The target is a bacterial protein of the RidA family. The binding site is built mostly from loops, with a few helical residues and one from a strand, and it mixes acidic side chains with prolines and other nonpolar groups.

Target sequence: MPERKVISKAPSPALPFSKVIAYGDLVFVSGLVGRDTEGEIPHNIQGQTKQALENIRRELELAGTSLDKVLKATVFIVDMEMFGEMNAVYHSFFSADPPARSCVEVGALPDPEALLEIEVIAGR

The starting design is an 85-residue minibinder that meets the site mainly through its first two helices: GAERYMRLQLREFYRQGERLAAVQKNPERLRELLEVAAEIYFRKFARAARAALGPDFPITDEMVREFFRRARRTMDELVEIRRRQ

Computed backbone of the complex, before any changes:
Amino acid sequence: MPERKVISKAPSPALPFSKVIAYGDLVFVSGLVGRDTEGEIPHNIQGQTKQALENIRRELELAGTSLDKVLKATVFIVDMEMFGEMNAVYHSFFSADPPARSCVEVGALPDPEALLEIEVIAGR
Amino acid sequence: GAERYMRLQLREFYRQGERLAAVQKNPERLRELLEVAAEIYFRKFARAARAALGPDFPITDEMVREFFRRARRTMDELVEIRRRQ
Repeated sequence: MPERKVISKAPSPALPFSKVIAYGDLVFVSGLVGRDTEGEIPHNIQGQTKQALENIRRELELAGTSLDKVLKATVFIVDMEMFGEMNAVYHSFFSADPPARSCVEVGALPDPEALLEIEVIAGR
Repeated sequence: GAERYMRLQLREFYRQGERLAAVQKNPERLRELLEVAAEIYFRKFARAARAALGPDFPITDEMVREFFRRARRTMDELVEIRRRQ
């Protein structure tokens, strides 16, 4: 039976989640927003999509995998009118054999500055 | 009429604006975020009005001007509070 391993913890011990969990050959990445390591977040959907996917890429690499191993992505967006602009940036990260995907509009995200949040499940 | 849905979404815009003001300390940056939020909540207003009053319900130029006039007053208030702190 594969072991459940915490690969990355939440940014604060007060937060009740793990950032990245591995279970055998599967890697689960919590929803990440487009905030960089300096705490800055772009004010448009294109910049936030790019930064969120860069953050996900970094976490996957720390877990020993990569974007081309992503199996499923779920995009939570605050306004579906931004879908086309989001999708254009997303496509540049997943241009060959893209993962399975859902995109849904939500009423709010925990980070009030976030226009979207992306979670992924990857193989390794 | 449409006024009920405009009031609702402007109230929700104000609440989201308060959340933004609580985390963004730079007044110029806060205004940029509030402008994006105002457009989102305008679209929520239009969608709610059409869901309730019909898919062909017209969103008039007067409604657009009034929504953004009210939204700008909220934005100006929140940004000014941040400038004083």

Every complex described here is a computer model, so the binding outcomes are predictions too, and nothing has been measured. Each variant is compared with the baseline, meaning the best design up to that point.

The E32Y variant's predicted affinity for the target decreases. Binder E32, on helix 2, only grazes target H43, and with tyrosine there the model cannot place the binder reliably. The ring may be too bulky, though such a faint original contact explains little.

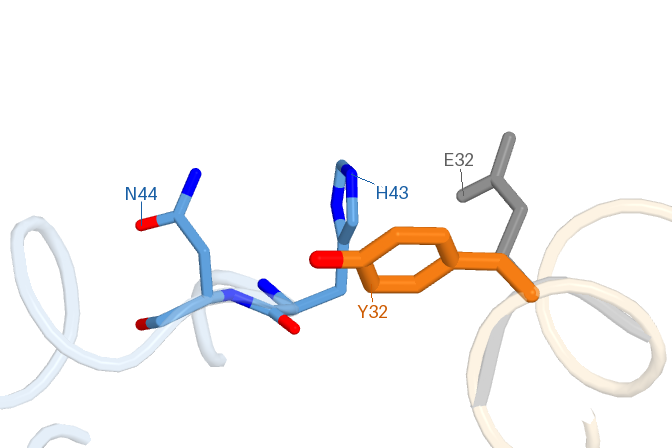
E32Y overlaid on the earlier pose near target H43 and N44, with the old side chain gray, the new one orange and target residues blue. In every panel, a dashed line is a polar contact in that particular model; some don't hold up in repeat predictions, and the text doesn't count them.

With Q24H, modelled binding drops. Binder Q24, in the loop after helix 1, hydrogen bonds to target E113, whereas the histidine variant has no dependable pose. Histidine can donate a hydrogen bond too, but probably lacks the reach and flexibility needed here.

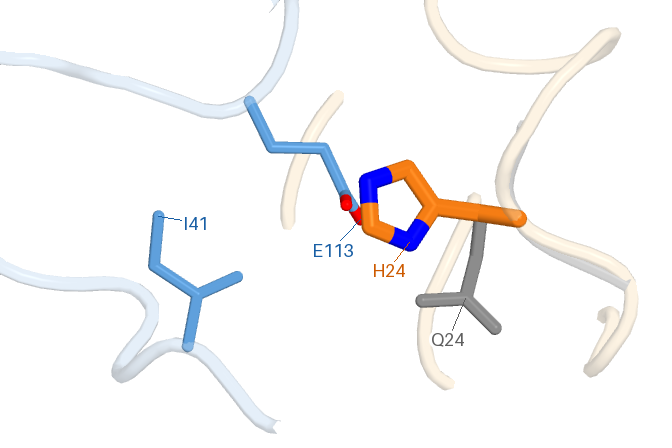
Q24H overlaid on the earlier pose, with target I41 and E113.

Once R19K is introduced, the design becomes a weaker binder in the prediction. From helix 1, binder R19 hydrogen bonds to the backbone of target L109 and P110 and rests against P112. Lysine keeps the charge, yet the docking becomes uncertain, which suggests that arginine's broad, flat set of hydrogen-bond donors matters.

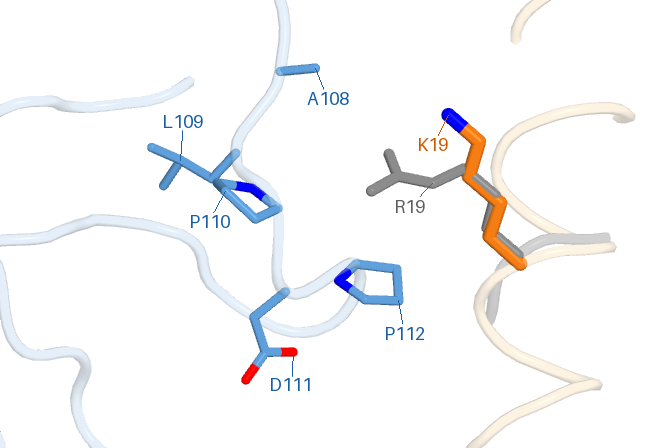
R19K beside the target loop from A108 to P112.

L33I is likely neutral for binding, so the baseline keeps leucine. Both side chains lie against target E113 from helix 2. They are equally large and similarly greasy, and moving the branch point seems to change little.

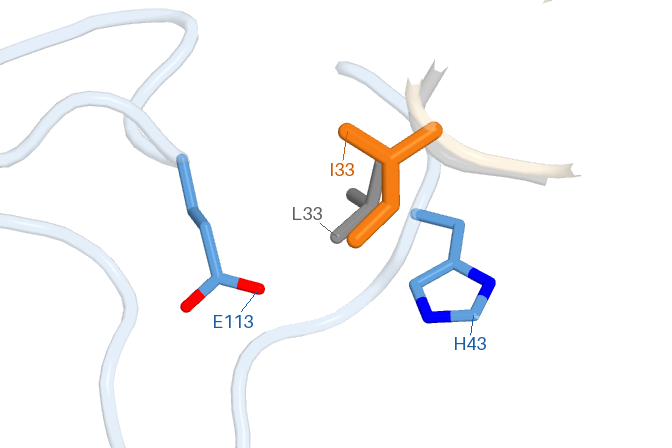
L33I with target H43 and E113.

With R47K in place, the binder's grip is expected to stay about the same, and the mutation is not adopted. Lysine on helix 2 preserves the salt bridge that arginine makes to target E105. Either long, positive side chain apparently serves.

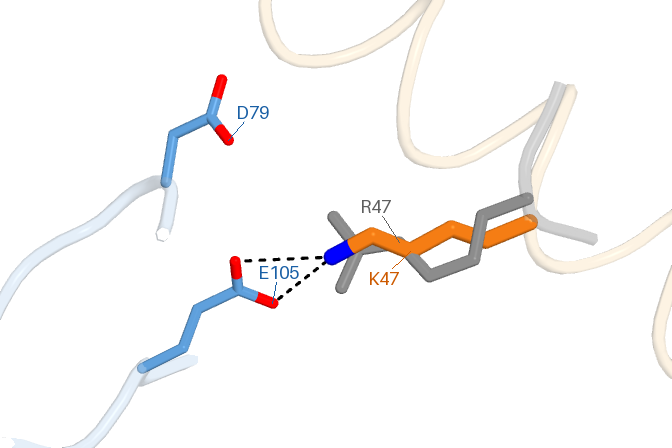
R47K with target D79 and E105.

Taken alone, Q16F may well bind less tightly than the baseline, according to the model. Binder Q16, on helix 1, hydrogen bonds to the backbone of target P112. Phenylalanine has no donor to offer, which may be why no trustworthy pose emerges.

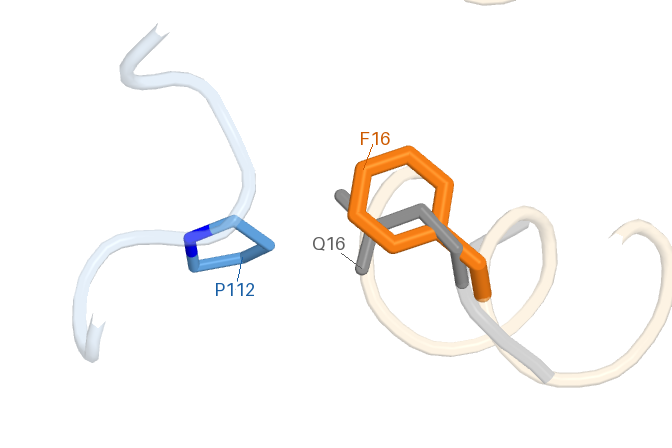
Q16F next to target P112.

The R43A variant's computed affinity falls. Binder R43, on helix 2, forms a salt bridge with target D79 and leans on E81. With alanine the binder's placement is in doubt, plausibly because a methyl group can neither reach nor neutralize this acidic patch.

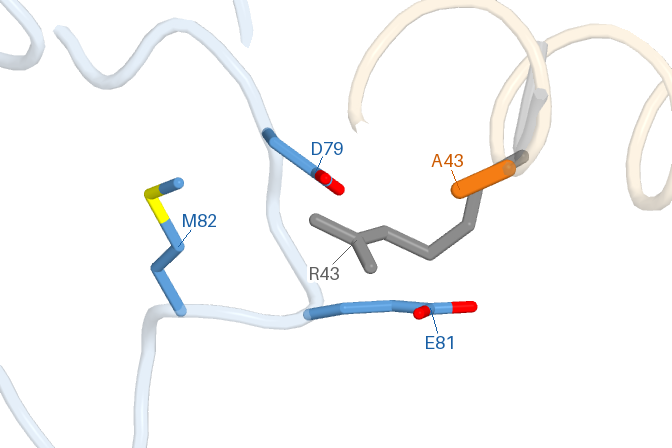
R43A with target D79, E81 and M82.

For L33F, binding rises sharply in the model, and this variant becomes the baseline. Where leucine meets only target E113, phenylalanine also touches target I41, P42 and H43, so the wide ring appears to fill the space between two loops. Binder E32 also settles against target H43. The gain comes even though binder R29 loses its contacts with target H43, and binder R19 its hydrogen bond to target P110.

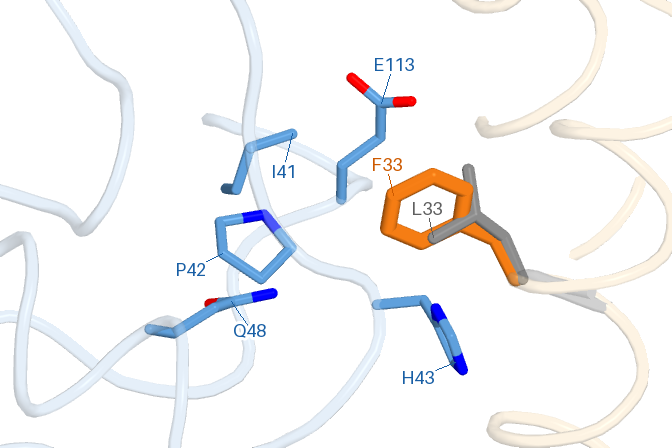
L33F among target I41, P42, H43, Q48 and E113.

Introducing R19G on this new baseline gives a much weaker predicted binder. Binder R19 still bonds to the backbone of target L109 and covers P112, while the glycine variant cannot be docked with confidence. Glycine removes the whole side chain and may destabilize helix 1 as well.

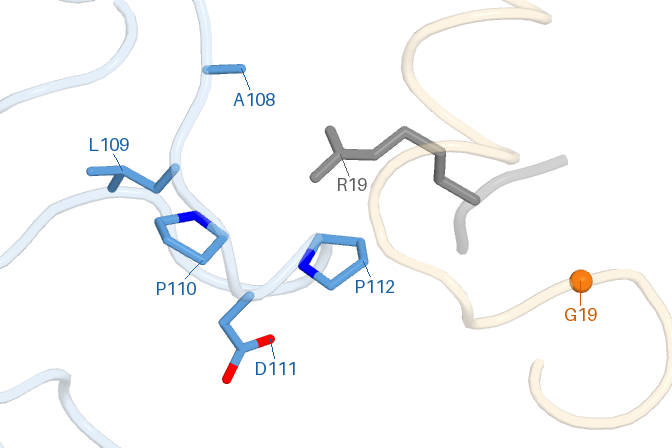
R19G overlaid on the earlier pose, with target A108 through P112.

F33V is predicted to be highly detrimental. Valine only brushes target E113 and loses the ring's contacts with target I41, P42 and H43. Binder E32 comes away from target H43, and binder V36 from target L115. The contacts that binder R19 and R29 gave up with L33F return but do not compensate, so filling this space seems to be worth more.

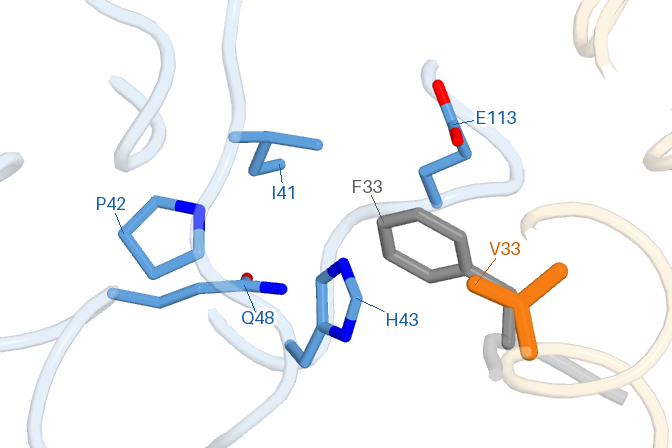
F33V among target I41, P42, H43, Q48 and E113.

With R19V present, the hold on the target is expected to loosen greatly. No reliable pose replaces the one in which arginine engages target L109 and P112. Valine is nonpolar enough to suit a proline, but it is short and its side chain cannot bond to the target backbone.

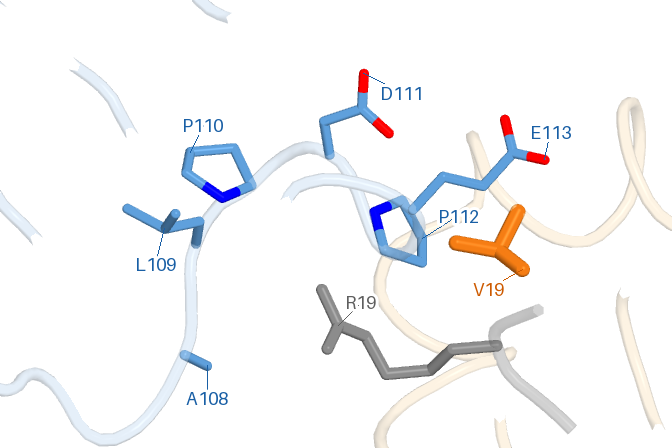
R19V overlaid on the earlier pose, with target A108 through E113.

On its own, R47Y may well bind far less tightly, by the model's estimate. The salt bridge to target E105 disappears, and tyrosine finds no lasting contact instead. A neutral hydroxyl seems a poor substitute for a positive charge.

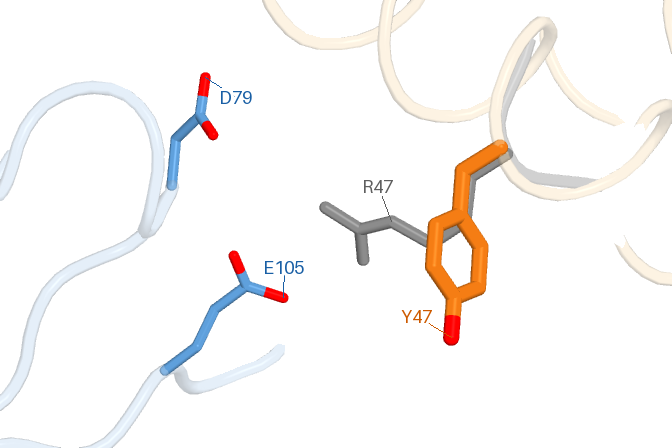
R47Y with target D79 and E105.

The L20A variant's predicted affinity decreases steeply. Binder L20, on helix 1, lies against target P112 and E113, whereas alanine just skims P112. Binder F33 also loses target I41, P42 and H43, so the leucine may help hold that ring in position. Binder R19 regains its bond to target P110, to little avail.

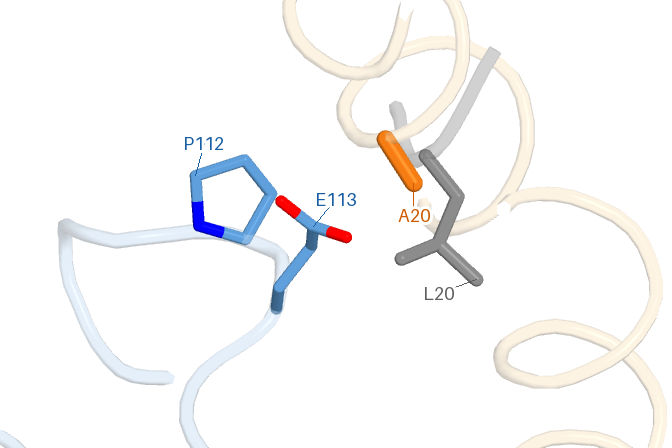
L20A with target P112 and E113.

With R47L, modelled binding drops a long way. Leucine gives up the salt bridge to target E105 and makes no persistent contact. Since lysine is tolerated here and two uncharged residues are not, charge looks like the requirement.

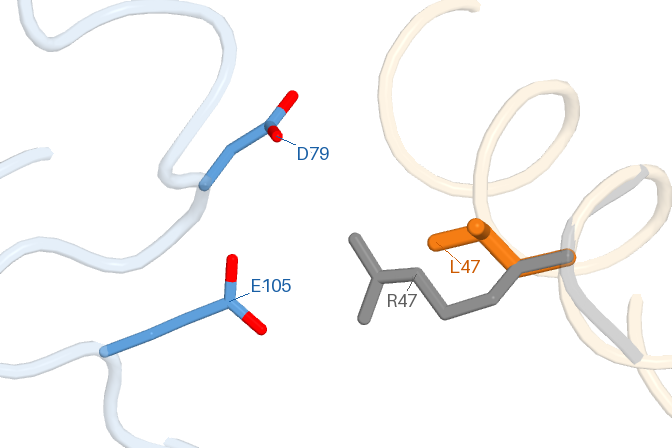
R47L with target D79 and E105.

Once R29P goes in, the design is a far weaker binder by prediction. Binder R29, on helix 2, hydrogen bonds to the backbone of target I41, while proline has no stable contact. Binder F33 also slips off target P42. Added hydrogen bonds, from binder E32 to target H43 and binder R19 to target P110, do not rescue it. Proline could also distort the helix, so the lost bond may not be the only cause.

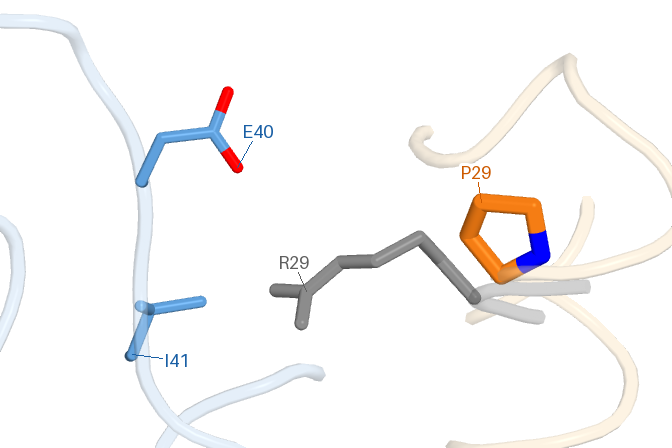
R29P with target E40 and I41.

V36D is likely to be very damaging to binding in the model. Binder V36, on helix 2, nestles against target H43 and L115. Aspartate trades that packing for a hydrogen bond to H43, and binder F33 loses target P42, although binder R19 recovers target P110. Placing a negative charge beside a leucine, on an already acidic surface, probably costs more than the bonds repay.

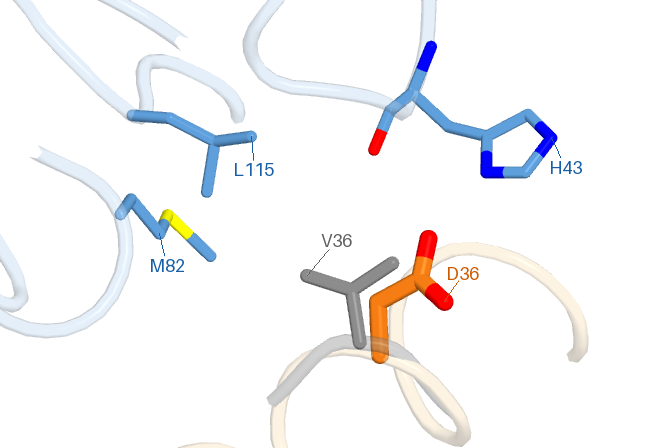
V36D with target H43, M82 and L115.

Provided K44R is present, the binder's hold is predicted to tighten, and the mutation joins L33F in the baseline. Lysine, on helix 2, hardly reaches target V78. Arginine hydrogen bonds to the backbone of target V78 and G107 and lies against G107, while binder R19 regains its bond to target P110. The charge is unchanged, so the benefit probably comes from arginine's reach and its ability to span neighboring carbonyls.

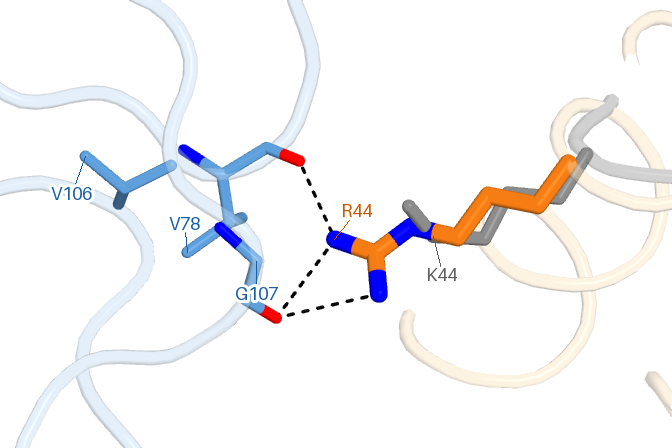
K44R with target V78, V106 and G107.

Taken alone, R19I may well bind much less tightly than this baseline, as modelled. Arginine bonds to the backbone of target L109 and P110 and rests on P112, but with isoleucine the binder's position is unresolved. As with valine, a nonpolar side chain apparently cannot stand in for those hydrogen bonds.

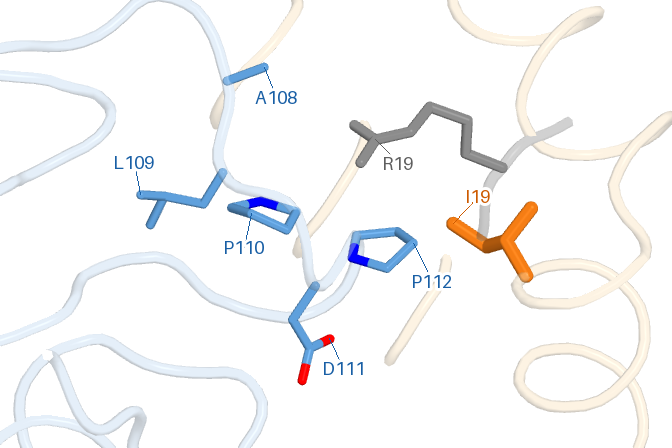
R19I overlaid on the earlier pose, with target A108 through P112.

The best design overall carries L33F and K44R. It is predicted to bind far better than the starting design, and its interface is modelled with confidence.

Final sequence: GAERYMRLQLREFYRQGERLAAVQKNPERLREFLEVAAEIYFRRFARAARAALGPDFPITDEMVREFFRRARRTMDELVEIRRRQ

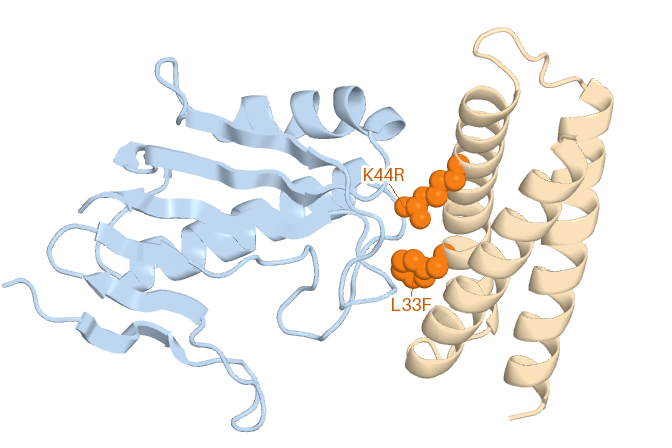
The whole final complex, with the target pale blue, the binder pale orange and the side chains that differ from the start as orange spheres.

For this target, the predictions favor a nonpolar center surrounded by hydrogen-bond donors and positive charges. The center needs a large ring at binder position 33, spanning target I41, P42, H43 and E113, with leucine at binder 20 and valine at binder 36 alongside. Binder V23 and I40 add packing, but neither is tested by mutation.

Around that center, the models prefer arginine facing exposed target backbone: binder R19 at L109 and P110, binder R29 at I41, and binder R44 at V78 and G107. Lysine does less well at both 19 and 44. The acidic patch calls for positive partners, with binder R43 at target D79 and either arginine or lysine at binder 47 for target E105. Glutamines at binder 16 and 24 supply hydrogen bonds to target P112 and E113.

The predictions argue against shrinking binder 20 or 33, putting an acid at 36, removing the charge at 43 or 47, placing proline at 29, or using the rings tried at 16, 24 and 32. Binder R19 looks especially hard to replace, since every substitution tried there lowers predicted binding.